# Interface mutations in a minibinder against archaeal SRP19

The target is the archaeal signal recognition particle 19 kDa protein (SRP19).

Target sequence: MKDYDHNIIWLDYFNKTLSRKKGRRLPKDKCVFDPSLNELIESSKAAGLQPTETDDQARYPRRSYVRSGYIILEKKSSKTKILNKISEKLVAKRAKQSK

Starting binder: MTEEEVLAETIVVDELHQAGRRREAYRRTRELMRAIGASEEEIREAIRIARSRGSPDDQWEYVAYALRNIGKRYEARLRAQ

Structure prediction before any mutation:
């Protein structure tokens, strides 16, 4: 098992409705309201990052009473760089939908 | 253990971790993994990998991922009965 080669990307990292203490990991202007796991998957692919595993039934530790989920990406670069790349695509996708 | 009991314990261990009671949170997590069928080797390996992460948050988030994987196997076993 090559766990150190993987980044676990939880959906709630990108959720504008959460405080950082509740699990948001990016500034609110780089997050969206109530993202779906499908949006996270699509945004990661748009950023050139193919998920090797997804689980929309998993419970984020800081919000374990709901199933928000995660994706697994191979560790190609730092987690911070990966989060920023995904965030850019996610925010852009939501901006197009609001038009 | 029922799925409801697993969920209840999961909430308790997360609350302990968020309150700074990390040793107790990890002890109860190991007990939960054992109760849903993880071997002692699987438990030790999950904790070893979690501890290799950078931040306490990343460590705990890996623990949640590991517990989810064990839980999936447990759920599959229950459905096969």
């Amino acid at each position: 098992m090559k766990d150190y080669d993987h980044n676990i990307i939880w959906l709630d990292y990108f959720n504008k409705t959460l405080s950082r203490k509740k699990g948001r990991r990016l500034p609110k202007d780089k997050c969206v309201f109530d993202p779906s796991l499908n949006e996270l998957i699509e945004s990661s692919k748009a950023a050139g990052l193919q998920p090797t595993e997804t689980d929309d039934q998993a419970r984020y530790p800081r919000r374990s009473y709901v199933r928000s989920g995660y994706i697994i990406l191979e560790k190609k670069s730092s987690k911070t760089k990966i989060l920023n790349k995904i965030s850019e695509k996610l925010v852009a996708k939501r901006a197009k939908q609001s038009k | 253990m029922t799925e409801e009991e697993v969920l209840a314990e999961t909430i308790v261990v997360d609350e302990l971790h968020q309150a700074g009671r990390r040793r107790e949170a990890y002890r109860r997590t190991r007990e939960l993994m054992r109760a849903i069928g993880a071997s002692e080797e699987e438990i030790r390996e999950a904790i070893r990998i979690a501890r290799s992460r950078g931040s306490p948050d990343d460590q705990w988030e890996y623990v949640a991922y590991a517990l989810r994987n064990i839980g999936k196997r447990y759920e599959a076993r229950l459905r096969a009965q």

All structures and outcomes here are computed predictions, and none has been tested experimentally.

## Round 1: Asp14Met + Arg68His

With Asp14Met + Arg68His, the modelled interface improves, and the pair becomes the baseline. On binder helix 1, methionine rests against target Pro61, as aspartate did. On helix 4, His68 trades arginine's salt bridge to target Asp55 for a hydrogen bond and stays against Gln57 and Ala58. It may also relieve repulsion from target Arg67, though neither mutation is tested alone.

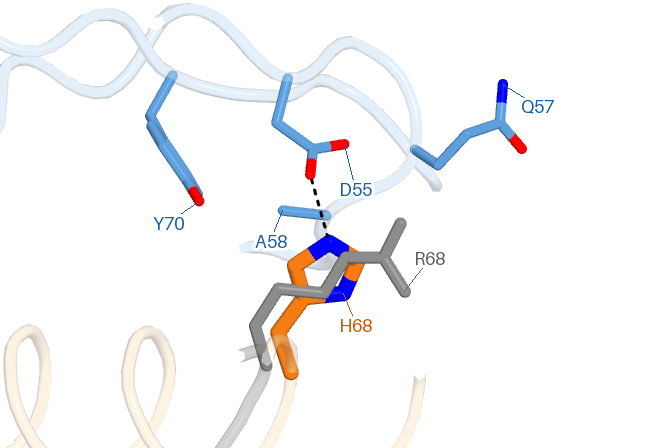
Arg68His beside target Asp55, Gln57 and Ala58, with the old side chain gray, the new one orange and target residues blue. These views use one predicted model apiece and draw its polar contacts as dashes; only those that persist from model to model count as bonds in the text.

## Round 2: Glu61Arg

Glu61Arg ranks far worse than the baseline. From binder helix 4, glutamate lies against target Trp10, hydrogen-bonds to Tyr13 and Tyr60, and forms salt bridges with Arg25 and Lys79. The variant cannot be placed reliably, plausibly because arginine brings positive charge to an already basic site.

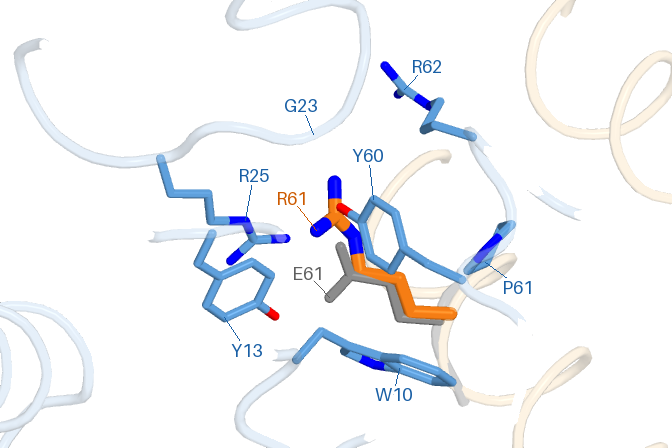
Glu61Arg overlaid on the baseline pose, among target Trp10, Tyr13, Arg25 and Tyr60.

## Round 3: Trp60Gln

Computed binding goes up with Trp60Gln, which is carried forward. Tryptophan on binder helix 4 leaned on target Arg62, whereas the smaller, polar glutamine meets Pro61. Binder Ile11 gains contact with target Ser64, while binder Asp58 loses its salt bridge to target Lys79. Less bulk may let this target loop settle more comfortably.

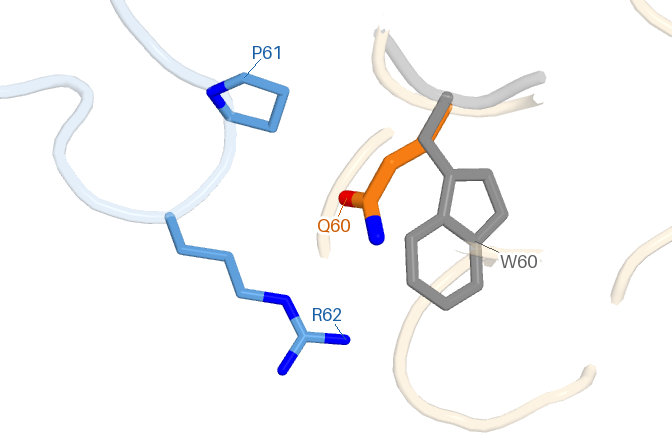
Trp60Gln beside target Pro61 and Arg62.

## Round 4: Ile11Pro + Glu61Lys

The modelled interface deteriorates sharply with Ile11Pro + Glu61Lys, and no dependable pose emerges. Proline replaces the side chain touching target Ser64 and could distort binder helix 1, while lysine reverses the charge facing target Arg25 and Lys79. Either might be enough.

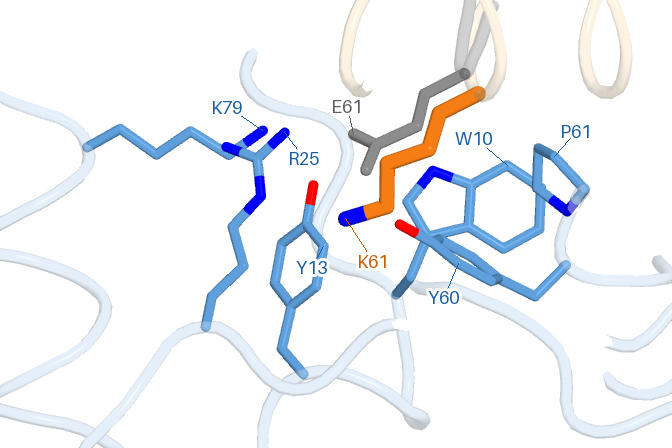
Glu61Lys overlaid on the baseline pose, near target Tyr13, Arg25, Tyr60 and Lys79.

## Round 5: Ile11Thr + Glu61Ile

Ile11Thr + Glu61Ile scores far below the baseline, with its placement uncertain. Isoleucine might seem suited to the target's aromatic Trp10, Tyr13 and Tyr60, but it cannot supply glutamate's hydrogen bonds or salt bridges. Threonine opposite target Ser64 may add to the loss.

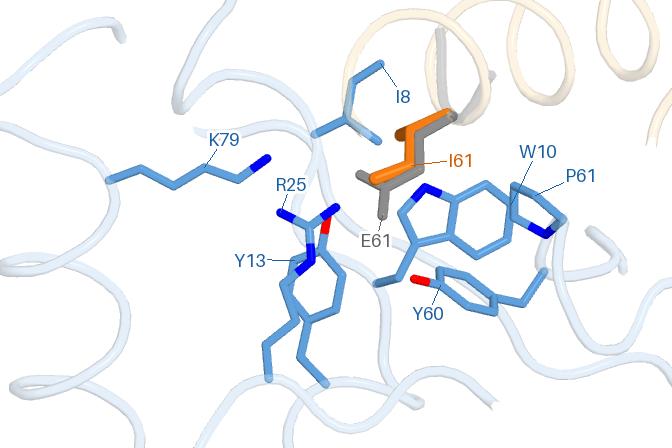
Glu61Ile among target Trp10, Tyr13, Arg25 and Tyr60.

## Round 6: Asn69Ile

Asn69Ile leaves the ranking essentially unchanged and is not kept. Asparagine on binder helix 4 hydrogen-bonds to target Tyr70, which isoleucine only grazes. Other contacts come and go, including a new hydrogen bond from binder Gln60 to target Arg62, so gains may offset losses.

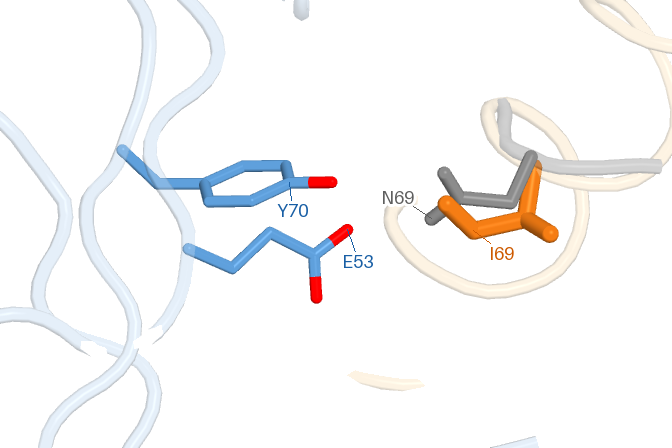
Asn69Ile beside target Glu53 and Tyr70.

## Round 7: Glu61Asp + His68Glu

With Glu61Asp + His68Glu, the modelled interaction gets much weaker, and the binder has no convincing placement. Aspartate keeps the charge at binder position 61 but may be too short to reach the target's tyrosines. Glu68 would meanwhile put an acid beside target Asp55. The two effects cannot be separated.

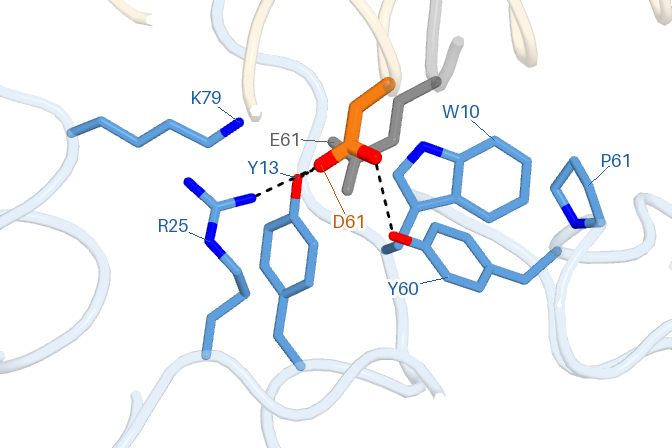
Glu61Asp among target Tyr13, Arg25, Tyr60 and Lys79.

## Round 8: His68Leu

His68Leu sends computed binding steeply down and leaves the pose unresolved. Leucine offers bulk for target Gln57 and Ala58 but cannot reproduce histidine's hydrogen bond to Asp55. This single mutation suggests that the site needs a polar partner, and that simply removing the original arginine's charge is insufficient.

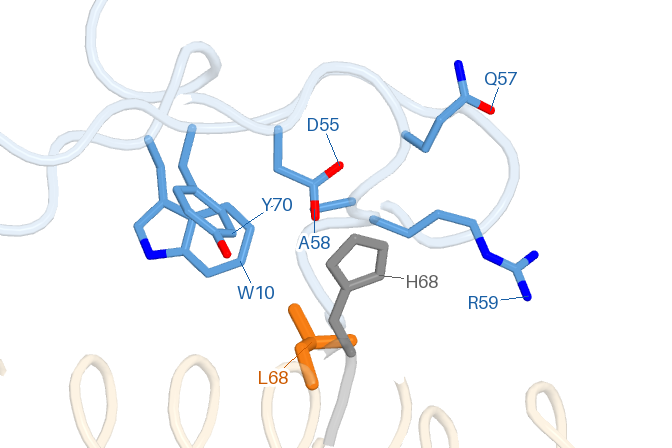
His68Leu beside target Asp55, Gln57 and Ala58.

## Round 9: Leu7Phe + Asp58Pro

Leu7Phe + Asp58Pro ranks far worse, yielding no trustworthy complex. Leu7 on binder helix 1 lies against target Arg59, where a rigid ring may fit poorly. Proline removes the acid that pairs with target Arg25 and could disturb the beginning of binder helix 4.

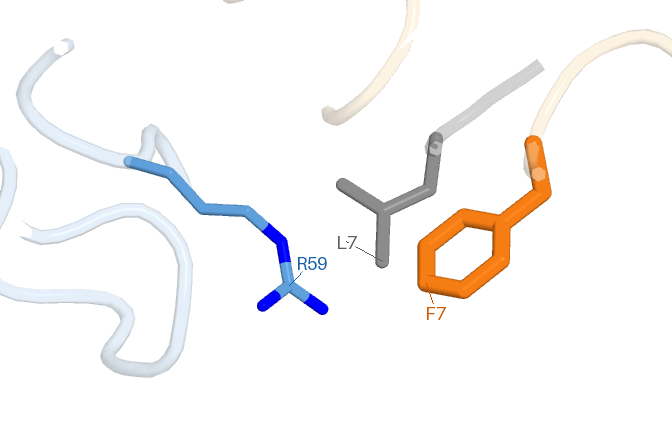
Leu7Phe overlaid on the baseline pose, beside target Arg59.

## Round 10: Met14Asn

The modelled interaction gets stronger with Met14Asn, which joins the baseline. Asparagine keeps methionine's contact with target Pro61 and adds a hydrogen bond to its backbone. That bond, donated by the side-chain amide, plausibly outweighs the lost contacts of binder Ile11 with target Ser64 and binder Tyr65 with target Glu53.

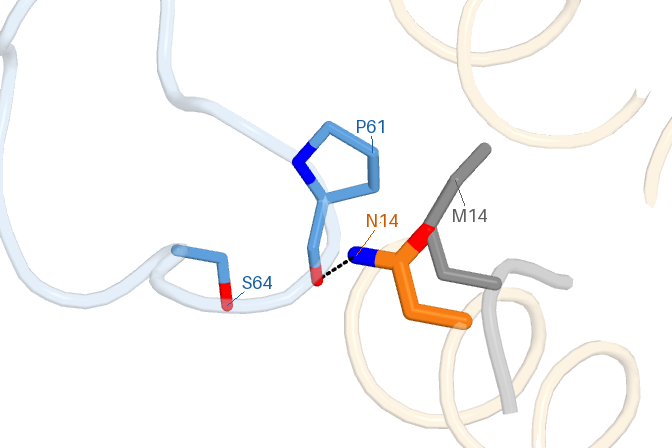
Met14Asn beside target Pro61 and Ser64.

## Round 11: Ile49Thr + Ser52Leu

Ile49Thr + Ser52Leu scores below the baseline. Both sit on binder helix 3. Isoleucine rests against target Tyr4, whereas the smaller threonine merely brushes Asp3, and position 52 has no consistent target contact before or after. The lost packing could matter, but so could an effect of leucine within the binder.

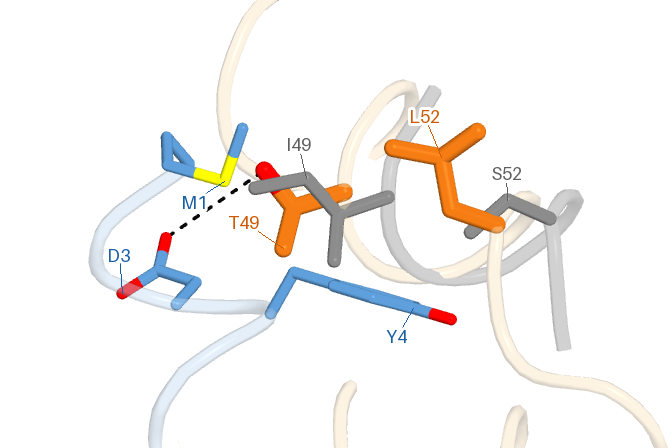
Ile49Thr + Ser52Leu with target Met1, Asp3 and Tyr4.

## Round 12: Arg53Lys + Asn69Val

Computed binding drops markedly with Arg53Lys + Asn69Val. In a binder loop, position 53 exchanges packing against target Tyr4 for a glancing contact with His6, while valine forfeits the hydrogen bond to target Tyr70. Further away, binder Asn14 loses its hydrogen bond to target Pro61, and binder Gln18 and Gln60 lose packing against the same loop. Since isoleucine is tolerated at 69, these wider losses may be the better explanation.

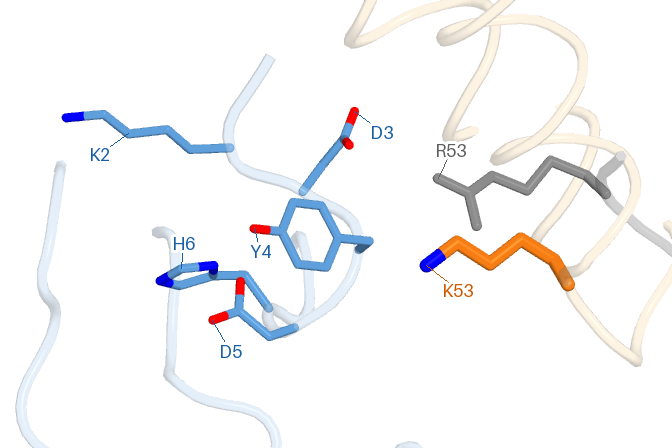
Arg53Lys with target Asp3, Tyr4 and His6.

## Round 13: Asn14Tyr + Asp58Tyr

Asn14Tyr + Asp58Tyr falls far below the baseline, and its docking is unreliable. Large rings replace two compact polar groups, one bonded to the backbone of target Pro61 and the other paired with target Arg25. Crowding and lost polar contacts are both plausible causes.

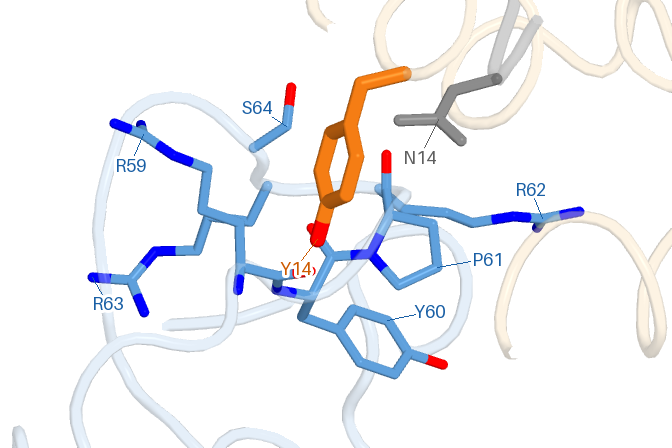
Asn14Tyr overlaid on the baseline pose, beside target Pro61, Arg62 and Ser64.

## Round 14: Thr29Trp + Ala64Met

With Thr29Trp + Ala64Met, the modelled interface deteriorates greatly. Ala64 on binder helix 4 nestles against target Trp10 and Pro61. Methionine retains only the proline contact, and binder Asn69 loses its bond to target Tyr70, suggesting too little room for a long side chain. Position 29 on binder helix 2 has no steady target partner in either form, though tryptophan could perturb the fold.

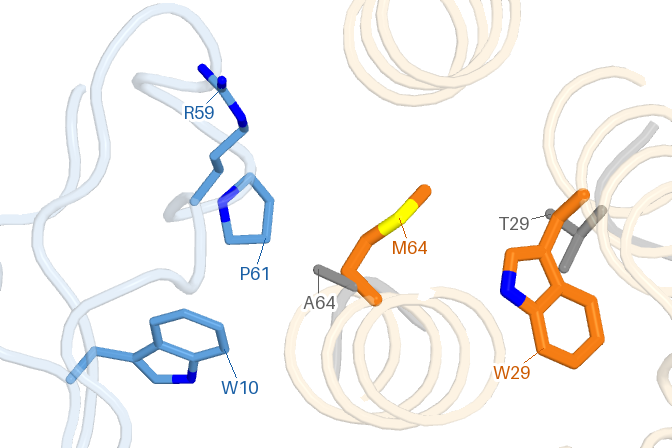
Thr29Trp + Ala64Met with target Trp10, Arg59 and Pro61.

## Round 15: Ile49Lys + Arg53Tyr

Ile49Lys + Arg53Tyr ranks better and becomes the baseline. Both original side chains lean on target Tyr4, yet Lys49 only skims it and Tyr53 makes no persistent target contact. The contacts do not explain this gain.

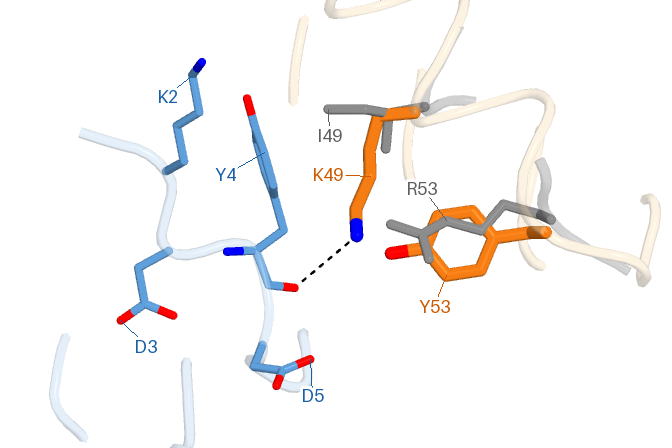
Ile49Lys + Arg53Tyr with target Asp3, Tyr4 and Asp5.

## Round 16: Leu7Ile + Lys49Leu

Leu7Ile + Lys49Leu makes the modelled interaction far weaker. Binder residue 7 still lies against target Arg59, and residue 49 swaps a marginal contact with target Tyr4 for one with Lys2. Such small contact changes leave the size of the loss unexplained.

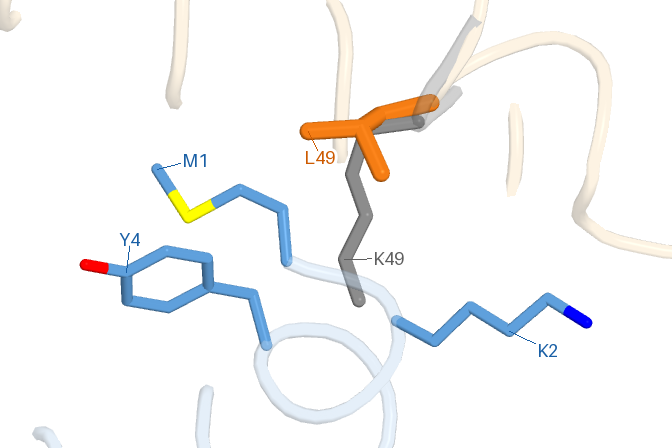
Lys49Leu with target Met1, Lys2 and Tyr4.

## Round 17: Asn14Asp + Lys49Ile

Asn14Asp + Lys49Ile scores far below the baseline. Aspartate stays against target Pro61 but cannot donate the hydrogen bond to its backbone. Binder Ile49 regains its packing with target Tyr4, and binder Arg48 and Tyr62 add contacts nearby, without rescuing the result. The missing donor is a likely contributor, although losing Lys49 may also count.

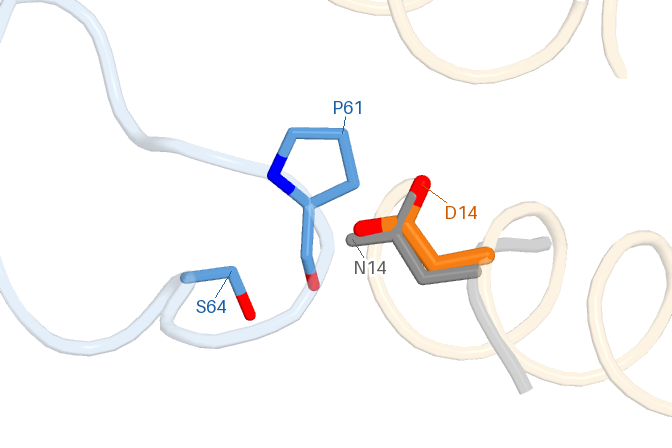
Asn14Asp beside target Pro61 and Ser64.

## The overall ranking and what the target wants

The best design is that of round 15, which ranks far above the start and carries Asp14Asn + Ile49Lys + Arg53Tyr + Trp60Gln + Arg68His.

Final binder: MTEEEVLAETIVVNELHQAGRRREAYRRTRELMRAIGASEEEIREAIRKARSYGSPDDQQEYVAYALHNIGKRYEARLRAQ

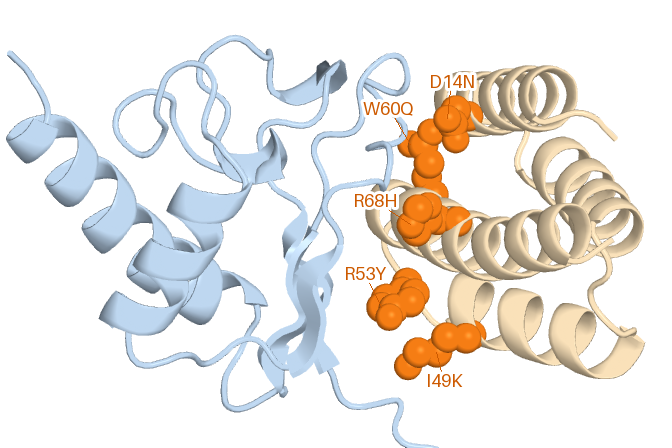
The final complex, with the target pale blue, the binder pale orange and side chains that differ from the start as orange spheres.

The predictions favor an interface built on binder helix 4 and centered on Glu61, which meets target Trp10, hydrogen-bonds to Tyr13 and Tyr60, and pairs with Arg25 and Arg62 in the final model. Every variant replacing it ranks far worse, although only arginine is tested alone. Around it, the favored binder has glutamine at 60 against target Pro61, a small alanine at 64 against target Trp10, and histidine at 68 bonded to target Asp55. Binder Asp57, Asp58 and Lys72 complement target Arg62, Arg25 and Asp55 respectively, while binder Tyr62 and Tyr65, never varied, cover target Ile8.

On binder helix 1, the predictions favor leucine at 7 against target Arg59 and a compact hydrogen-bond donor, asparagine, at 14 for the backbone of target Pro61. Binder Lys49 and Tyr53 are preferred as a pair for unclear reasons, and position 69 tolerates isoleucine. The clearest things to avoid in the binder are charge reversal at 61 and a purely hydrophobic residue such as leucine at 68. Paired mutations also argue, less directly, against helical prolines, a ring at 14 and added bulk at 64.